# A nanobody against a bacterial winged helix-turn-helix domain

The target was a winged helix-turn-helix domain-containing protein from bacteria, or possibly one domain of it.

Target sequence: MPNLVFTPVPHGTVYDAKILSFCYYQAHKVSEIAEYLGVSDSTYFRKQVLENLAENQYLERSKVLRAVYYKTNPKMVRIQ

Starting nanobody: QVQLVESGGGLVQPGGRLRLSCAASGFTSGIFFMQWYRQSPGTERELVAAIRIRYGDADYGDSVKGRFTISRDNAKTTVYLEMNSLKPEDTATYYCSALINWENYWGRGTQVTVSS

The site combined the target's loop from Tyr25 to Lys29, nearby helical Glu32, and a largely strand-built surface running from Glu60 past Val64 to Lys71. Numbering was sequential along each chain, with no antibody scheme.

All structures and binding effects here, however plausible, were computed rather than measured. Each mutant of the nanobody was compared with the baseline, the best design up to that point.

## The CDR1 aromatics and CDR2 charges

The first mutation was Phe33→Trp in CDR1, where the original ring lay against the target's Val64 and Tyr69. Set against the baseline, the mutant's predicted affinity came out behind. No reliable pose emerged, but the larger indole may have been too bulky for this hydrophobic patch.

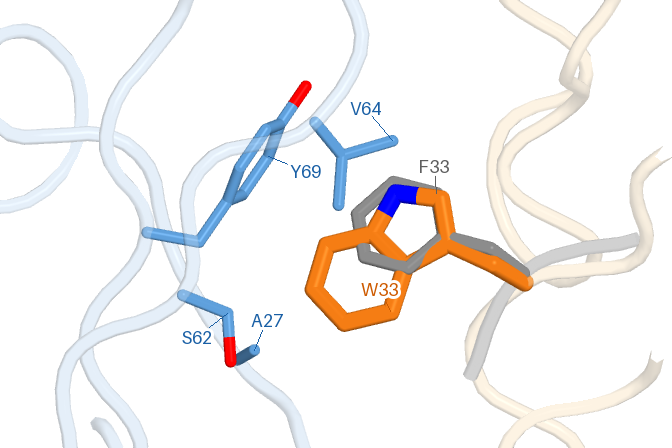
Phe33→Trp near target Ala27, Ser62, Val64 and Tyr69, with the old side chain gray, the new one orange and target residues blue. In every panel, a dashed line is a polar contact in that particular model; some don't hold up in repeat predictions, and the text doesn't count them.

Phe33→Leu put an aliphatic side chain in place of the same ring beside target Val64 and Tyr69. The computed strength of binding shrank, and the pose was again uncertain. With both a larger and a smaller hydrophobe falling short, the patch seemed to select for shape.

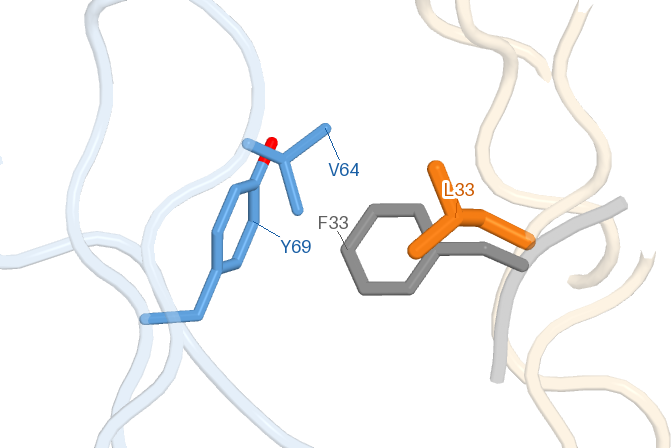
Phe33→Leu beside target Val64 and Tyr69.

Asp59→Tyr and Trp102→Tyr came together. Asp59 in CDR2 had touched target Leu65, while Trp102 in CDR3 had rested against target Ala27, Glu60, Ser62 and Lys71 and hydrogen-bonded to Glu60. The pair conferred greatly diminished binding in the prediction. With no dependable pose, the cost could not be assigned to either tyrosine.

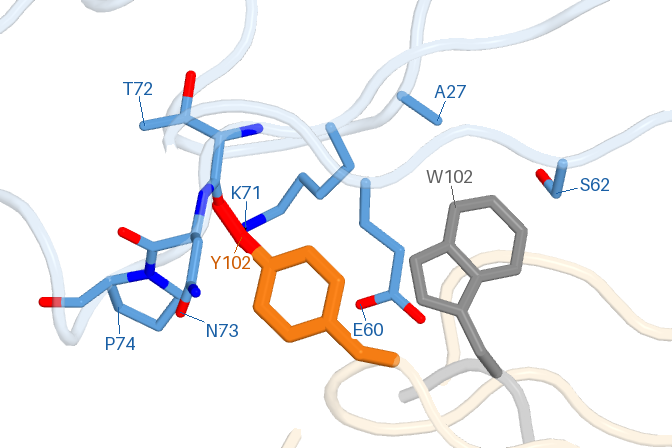
Trp102→Tyr among target residues including Ala27, Glu60, Ser62 and Lys71.

Arg54→Thr shortened a CDR2 residue that lay against target Gln26. With this mutation, the target was expected to be held about equally tightly, and the baseline stayed. Threonine kept the contact and added a hydrogen bond to Gln26, suggesting that the positive charge was dispensable.

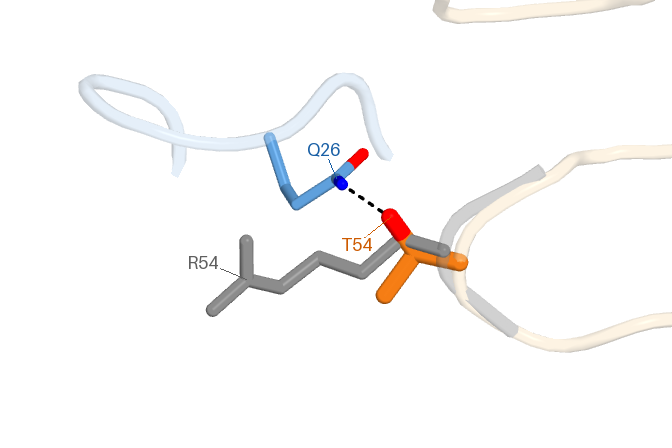
Arg54→Thr beside target Gln26.

Arg52→Glu reversed a CDR2 charge. The arginine had formed a salt bridge with target Glu32 and leaned on Tyr69, though it also sat near the like charge of target Lys29. The mutant's modelled affinity came out behind, without a trustworthy pose. Facing Glu32 with another carboxylate probably cost more than any attraction to Lys29 repaid.

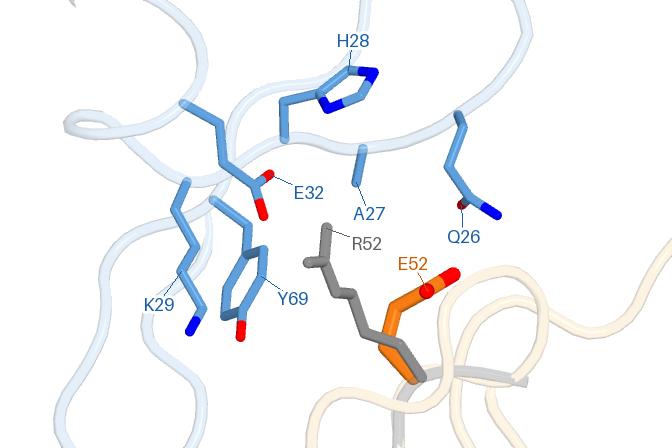
Arg52→Glu laid onto the earlier design's pose, near target residues including Lys29, Glu32 and Tyr69.

## Position 102 and the surrounding loops

The next mutant combined Thr28→Ile, at a CDR1 position with no lasting target contact, and Trp102→Phe, at the indole bonded to target Glu60. Predicted binding strength grew, and both mutations entered the baseline.

Ile28 still made no steady contact. Phe102 lay against target Glu60, Arg61, Ser62 and Lys71, giving up Ala27 and the hydrogen bond, while binder Tyr55 drew back from target His28. The smaller ring may have sat better along the strand, although neither mutation was tested alone.

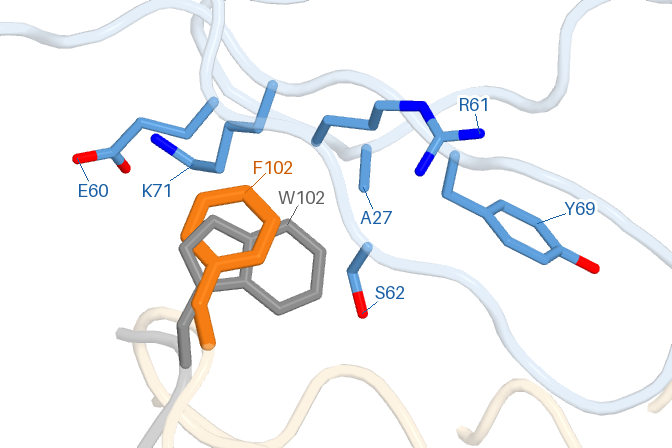
Trp102→Phe among target residues including Glu60, Arg61, Ser62 and Lys71.

Phe32→Ile was paired with Ala50→Ile. Phe32 in CDR1 had lain against target Lys71, and Ala50 in CDR2 only grazed target Val64 and Leu65. Judged against the baseline, the pair conferred diminished predicted binding. No pose could be trusted, so either the loss of a flat ring beside the lysine or crowding at position 50 could have been responsible.

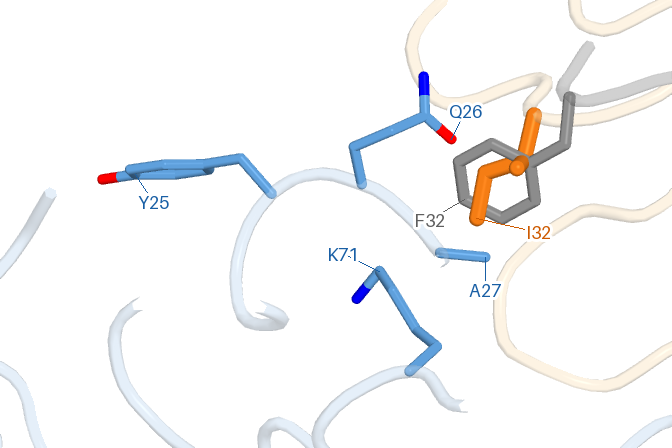
Phe32→Ile near target Tyr25, Gln26, Ala27 and Lys71.

Asp59→Asn removed the charge beside target Leu65, while Phe102→Leu removed the ring between target Ser62 and Lys71. With both, the target was expected to be held much more weakly. The complex was not modelled reliably. Leucine may have covered the strand less well than a ring, but the asparagine could also have contributed.

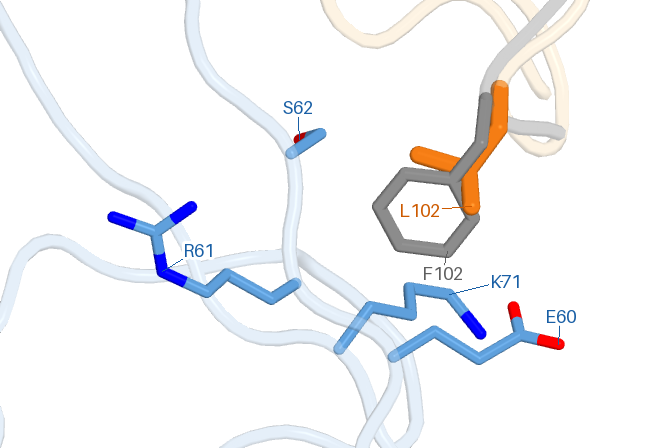
Phe102→Leu near target Glu60, Arg61, Ser62 and Lys71.

Phe102→Ser, made alone, replaced that ring with a small polar group. Its computed affinity came out behind the baseline's. Serine hydrogen-bonded to target Glu60 and Ser62, and binder Phe32 reached target Ala27. The new bonds apparently did not repay the lost packing, as often happens where water can supply similar bonds.

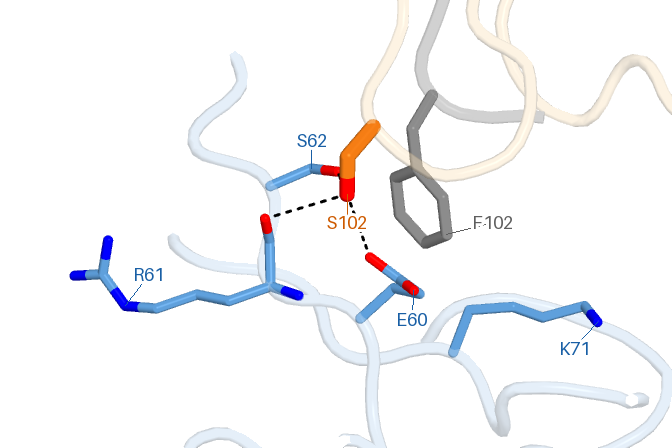
Phe102→Ser near target Glu60, Arg61, Ser62 and Lys71.

Phe33→Tyr added a hydroxyl to the ring against target Val64 and Tyr69, and Arg54→Glu reversed the charge beside target Gln26. Predicted binding strength shrank sharply, and no convincing pose remained. A buried hydroxyl would have fitted the earlier sensitivity of position 33, but tolerance of threonine at 54 did not clear glutamate of blame.

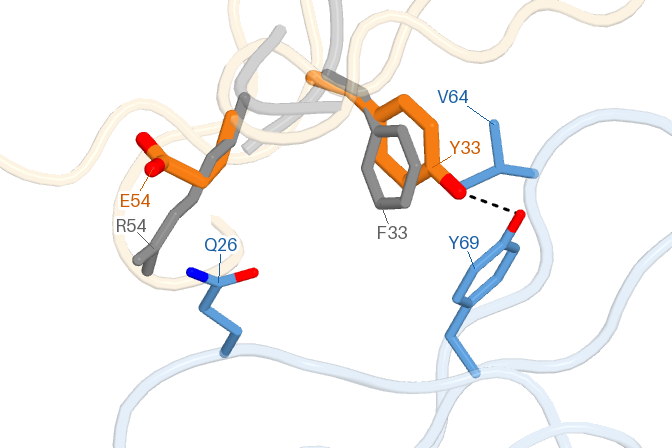
Phe33→Tyr and Arg54→Glu with target Gln26, Val64 and Tyr69.

Phe32→Trp enlarged the ring against target Lys71, and Ile100→Thr changed a CDR3 residue without steady contacts. The pair conferred essentially no change in modelled binding and was not kept.

Trp32 reached target Ala27 and Glu60 as well as Lys71, while Thr100 stayed clear. Binder Arg52 and Tyr55 gained contact with target Gln26, and Arg52 bonded to the Ala27 backbone and moved away from Lys29. However, binder Phe102 lost its packing against target Glu60 and Arg61, so gains and losses may have cancelled.

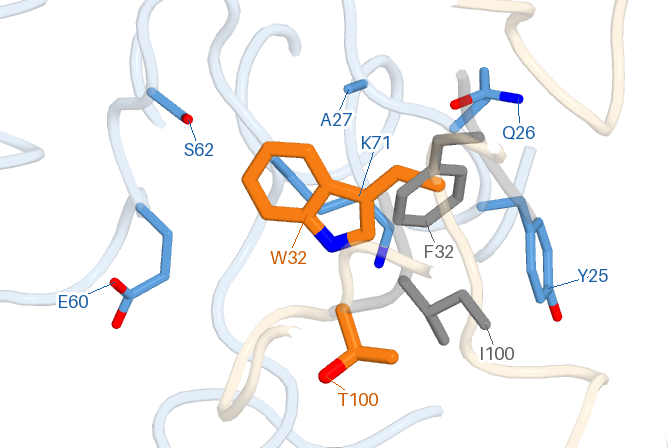
Phe32→Trp and Ile100→Thr near target residues including Ala27, Glu60 and Lys71.

Ala50→Pro, at the fringe of target Val64 and Leu65, came with Phe102→Leu at the ring beside target Ser62 and Lys71. With these, the target was predicted to be held more weakly. The pose was unresolved. Proline could have disturbed the binder's backbone, but its effect was inseparable from losing the ring.

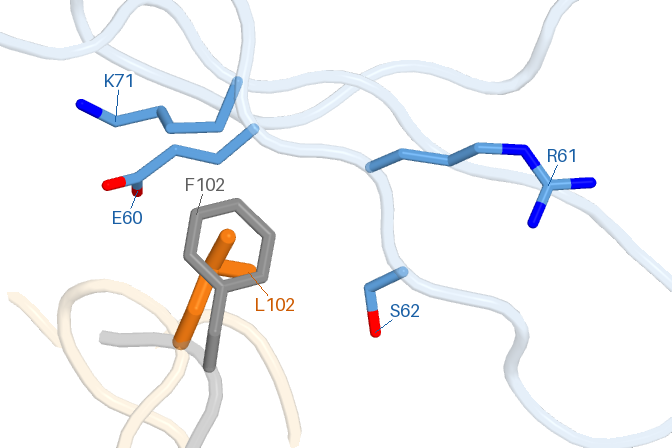
Phe102→Leu beside target Glu60, Arg61, Ser62 and Lys71.

Arg52→Met removed the salt-bridge partner of target Glu32, again alongside Phe102→Leu on the target's strand. Predicted affinity came out far behind, with no reliable pose. Methionine could not pair with a carboxylate, so two contact points had plausibly been weakened at once.

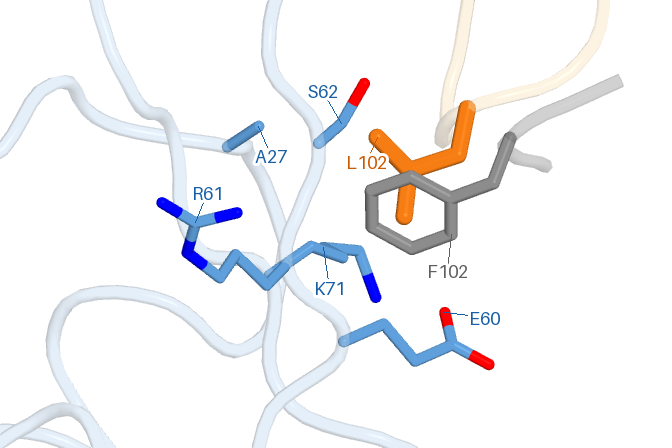
Phe102→Leu with target Ala27, Glu60, Arg61, Ser62 and Lys71.

Tyr55→Thr shortened a CDR2 residue that only brushed target Gln26 and His28, while Phe102→Lys replaced the ring along target Glu60 to Ser62. Computed binding strength shrank greatly, and the placement was uncertain. Although Glu60 offered an opposite charge, lysine would also have neighboured target Arg61 and Lys71. The share due to Thr55 was unknown.

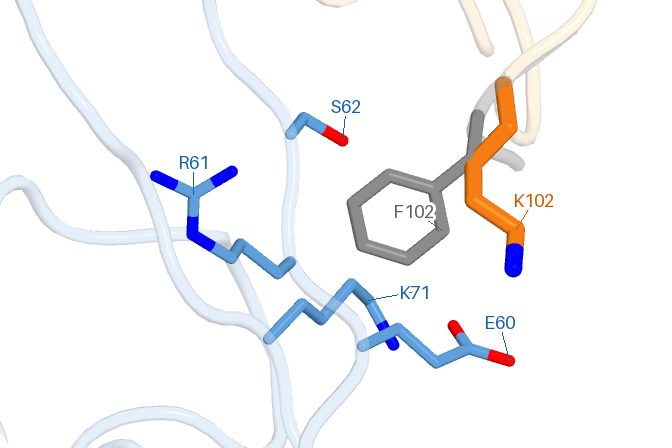
Phe102→Lys near target Glu60, Arg61, Ser62 and Lys71.

Arg54→Tyr and Tyr55→Ser changed the CDR2 residues lying against target Gln26 and skimming Gln26 and His28, respectively. Judged against the baseline, they conferred diminished predicted binding.

Tyr54 still touched Gln26, but Ser55 had no stable partner. Binder Phe32 traded target Lys71 for Ala27 and Tyr69, and binder Phe33 reached target Leu65. These shifts suggested that changing CDR2 had reseated CDR1 less favorably.

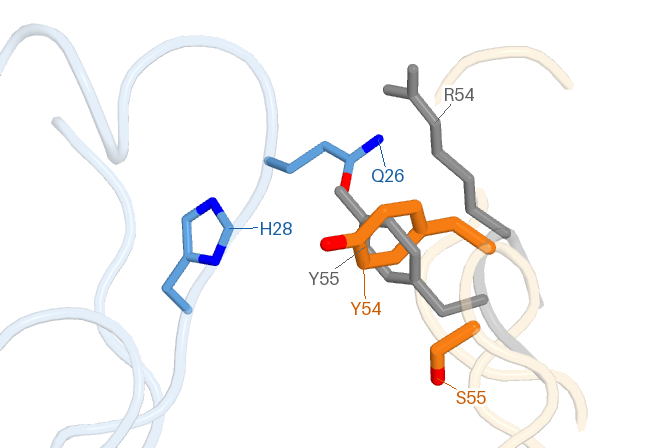
Arg54→Tyr and Tyr55→Ser beside target Gln26 and His28.

Phe102→Thr put a short, branched alcohol where the ring had met target Glu60, Arg61, Ser62 and Lys71. The target was expected to be held more weakly. No dependable pose was found, but the outcome agreed with serine's in suggesting that a small polar group could not replace the ring.

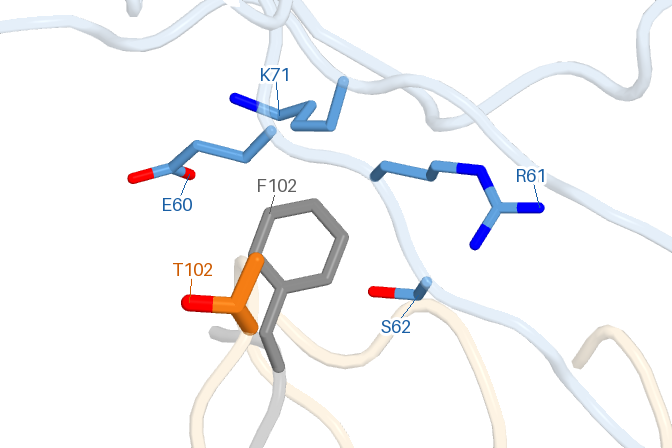
Phe102→Thr near target Glu60, Arg61, Ser62 and Lys71.

## The surface around target Glu60 and Val64

Leu99→Lys changed a CDR3 residue that made only glancing contact with target Val64. Its predicted affinity came out far ahead, and this mutant became the baseline.

Lys99 formed a salt bridge with target Glu60. Binder Phe32 gained a backbone hydrogen bond to target Gln26 and contact with Ala27, while binder Arg52 met Gln26 and moved away from Lys29. Binder Tyr60 lost a backbone bond to target Arg66, and binder Phe102 left target Arg61. The likely advantage was that an underused hydrophobe became a charge partner for Glu60 while the ring at 102 was retained.

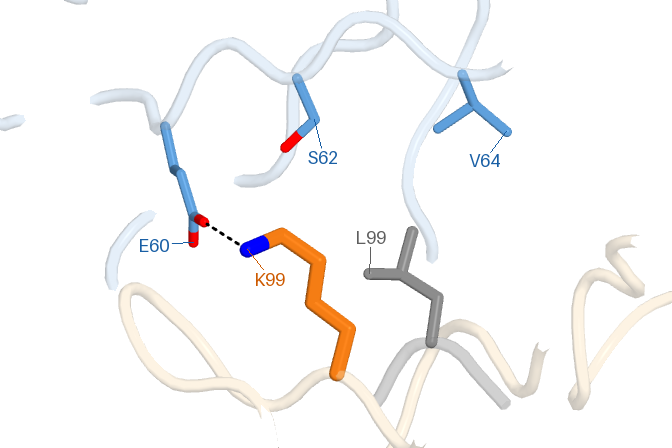
Leu99→Lys near target Glu60, Ser62 and Val64.

Gln35→Phe replaced a polar residue at the end of CDR1 that scarcely reached target Val64. Modelled binding strength grew, and the mutation was carried forward. Phe35 settled against Val64, although binder Asn101 lost a hydrogen bond to target Glu60. A nonpolar ring probably covered the valine better than an amide had.

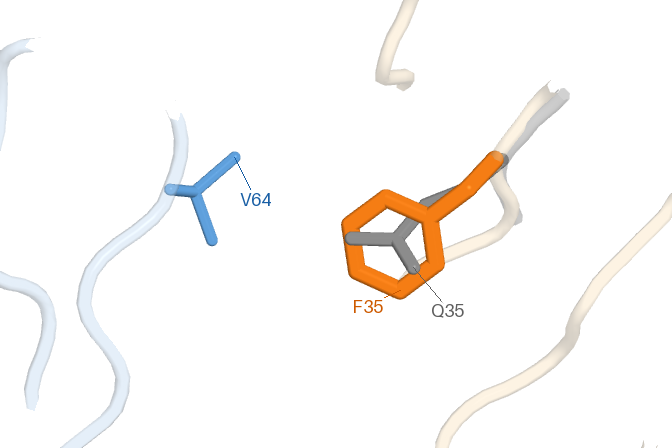
Gln35→Phe beside target Val64.

Ile100→Thr and Asn101→Ser came together in CDR3, where Ile100 had no persistent contact and Asn101 rested against target Pro74. The pair conferred improved predicted binding and was adopted. Thr100 lightly touched target Glu60, and Ser101 brushed target Glu60, Lys71, Thr72 and Pro74. These faint contacts did not explain the gain, and neither mutation could be credited alone.

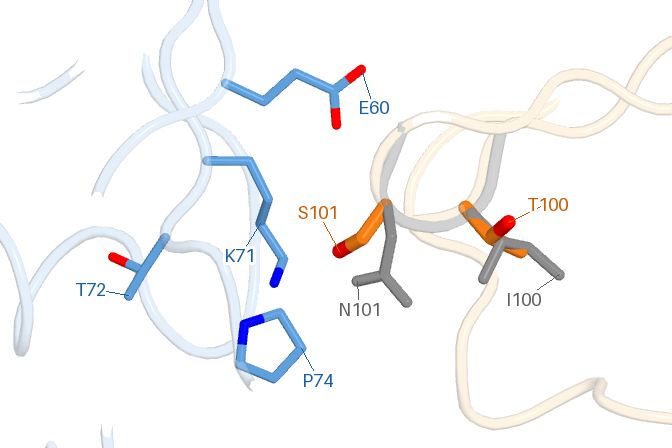
Asn101→Ser and Ile100→Thr near target Glu60, Lys71, Thr72 and Pro74.

## What the target wanted from a binder

The best design overall carried Thr28→Ile, Gln35→Phe, Leu99→Lys, Ile100→Thr, Asn101→Ser and Trp102→Phe. It was predicted to bind far better than the starting nanobody, with a confidently modelled interface.

Final nanobody: QVQLVESGGGLVQPGGRLRLSCAASGFISGIFFMFWYRQSPGTERELVAAIRIRYGDADYGDSVKGRFTISRDNAKTTVYLEMNSLKPEDTATYYCSAKTSFENYWGRGTQVTVSS

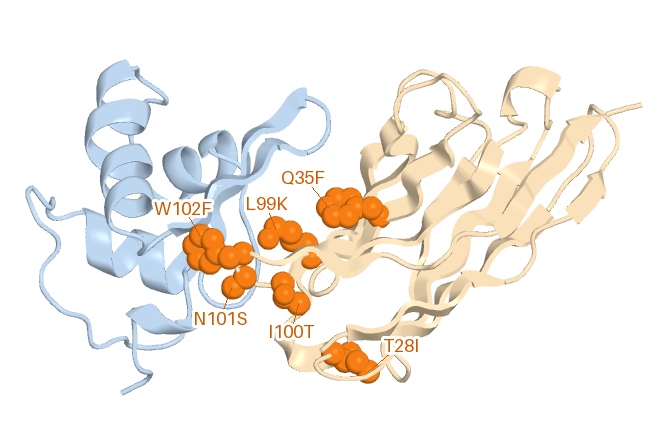
The final complex, with the target pale blue, the binder pale orange and side chains that differ from the start as orange spheres.

The predictions favored positive side chains facing the target's acids: binder Lys99 for Glu60 and binder Arg52 for Glu32. They also favored phenylalanine at binder positions 33 and 35 over target Val64, with Phe33 reaching Tyr69 and Ala27. Aromatic rings suited binder position 32, beside target Ala27 and Lys71, and position 102, where phenylalanine finished against target Glu60 and Asn73.

The target's loop offered hydrogen bonds, with Gln26 engaging binder residues 32, 53 and 54 through backbone bonds and His28 engaging binder Tyr55. At the other edge, binder Leu47 and Asp59 covered target Leu65, and binder Asp62 paired with target Arg66. Small polar residues suited binder positions 100 and 101, at least together.

The predictions argued against tryptophan or leucine at binder position 33, glutamate at 52, and small polar residues at 102, even when these added hydrogen bonds. Changes at 50, 55 and 59, and leucine, lysine or tyrosine at 102, fared poorly only in combinations, so they remained weaker warnings.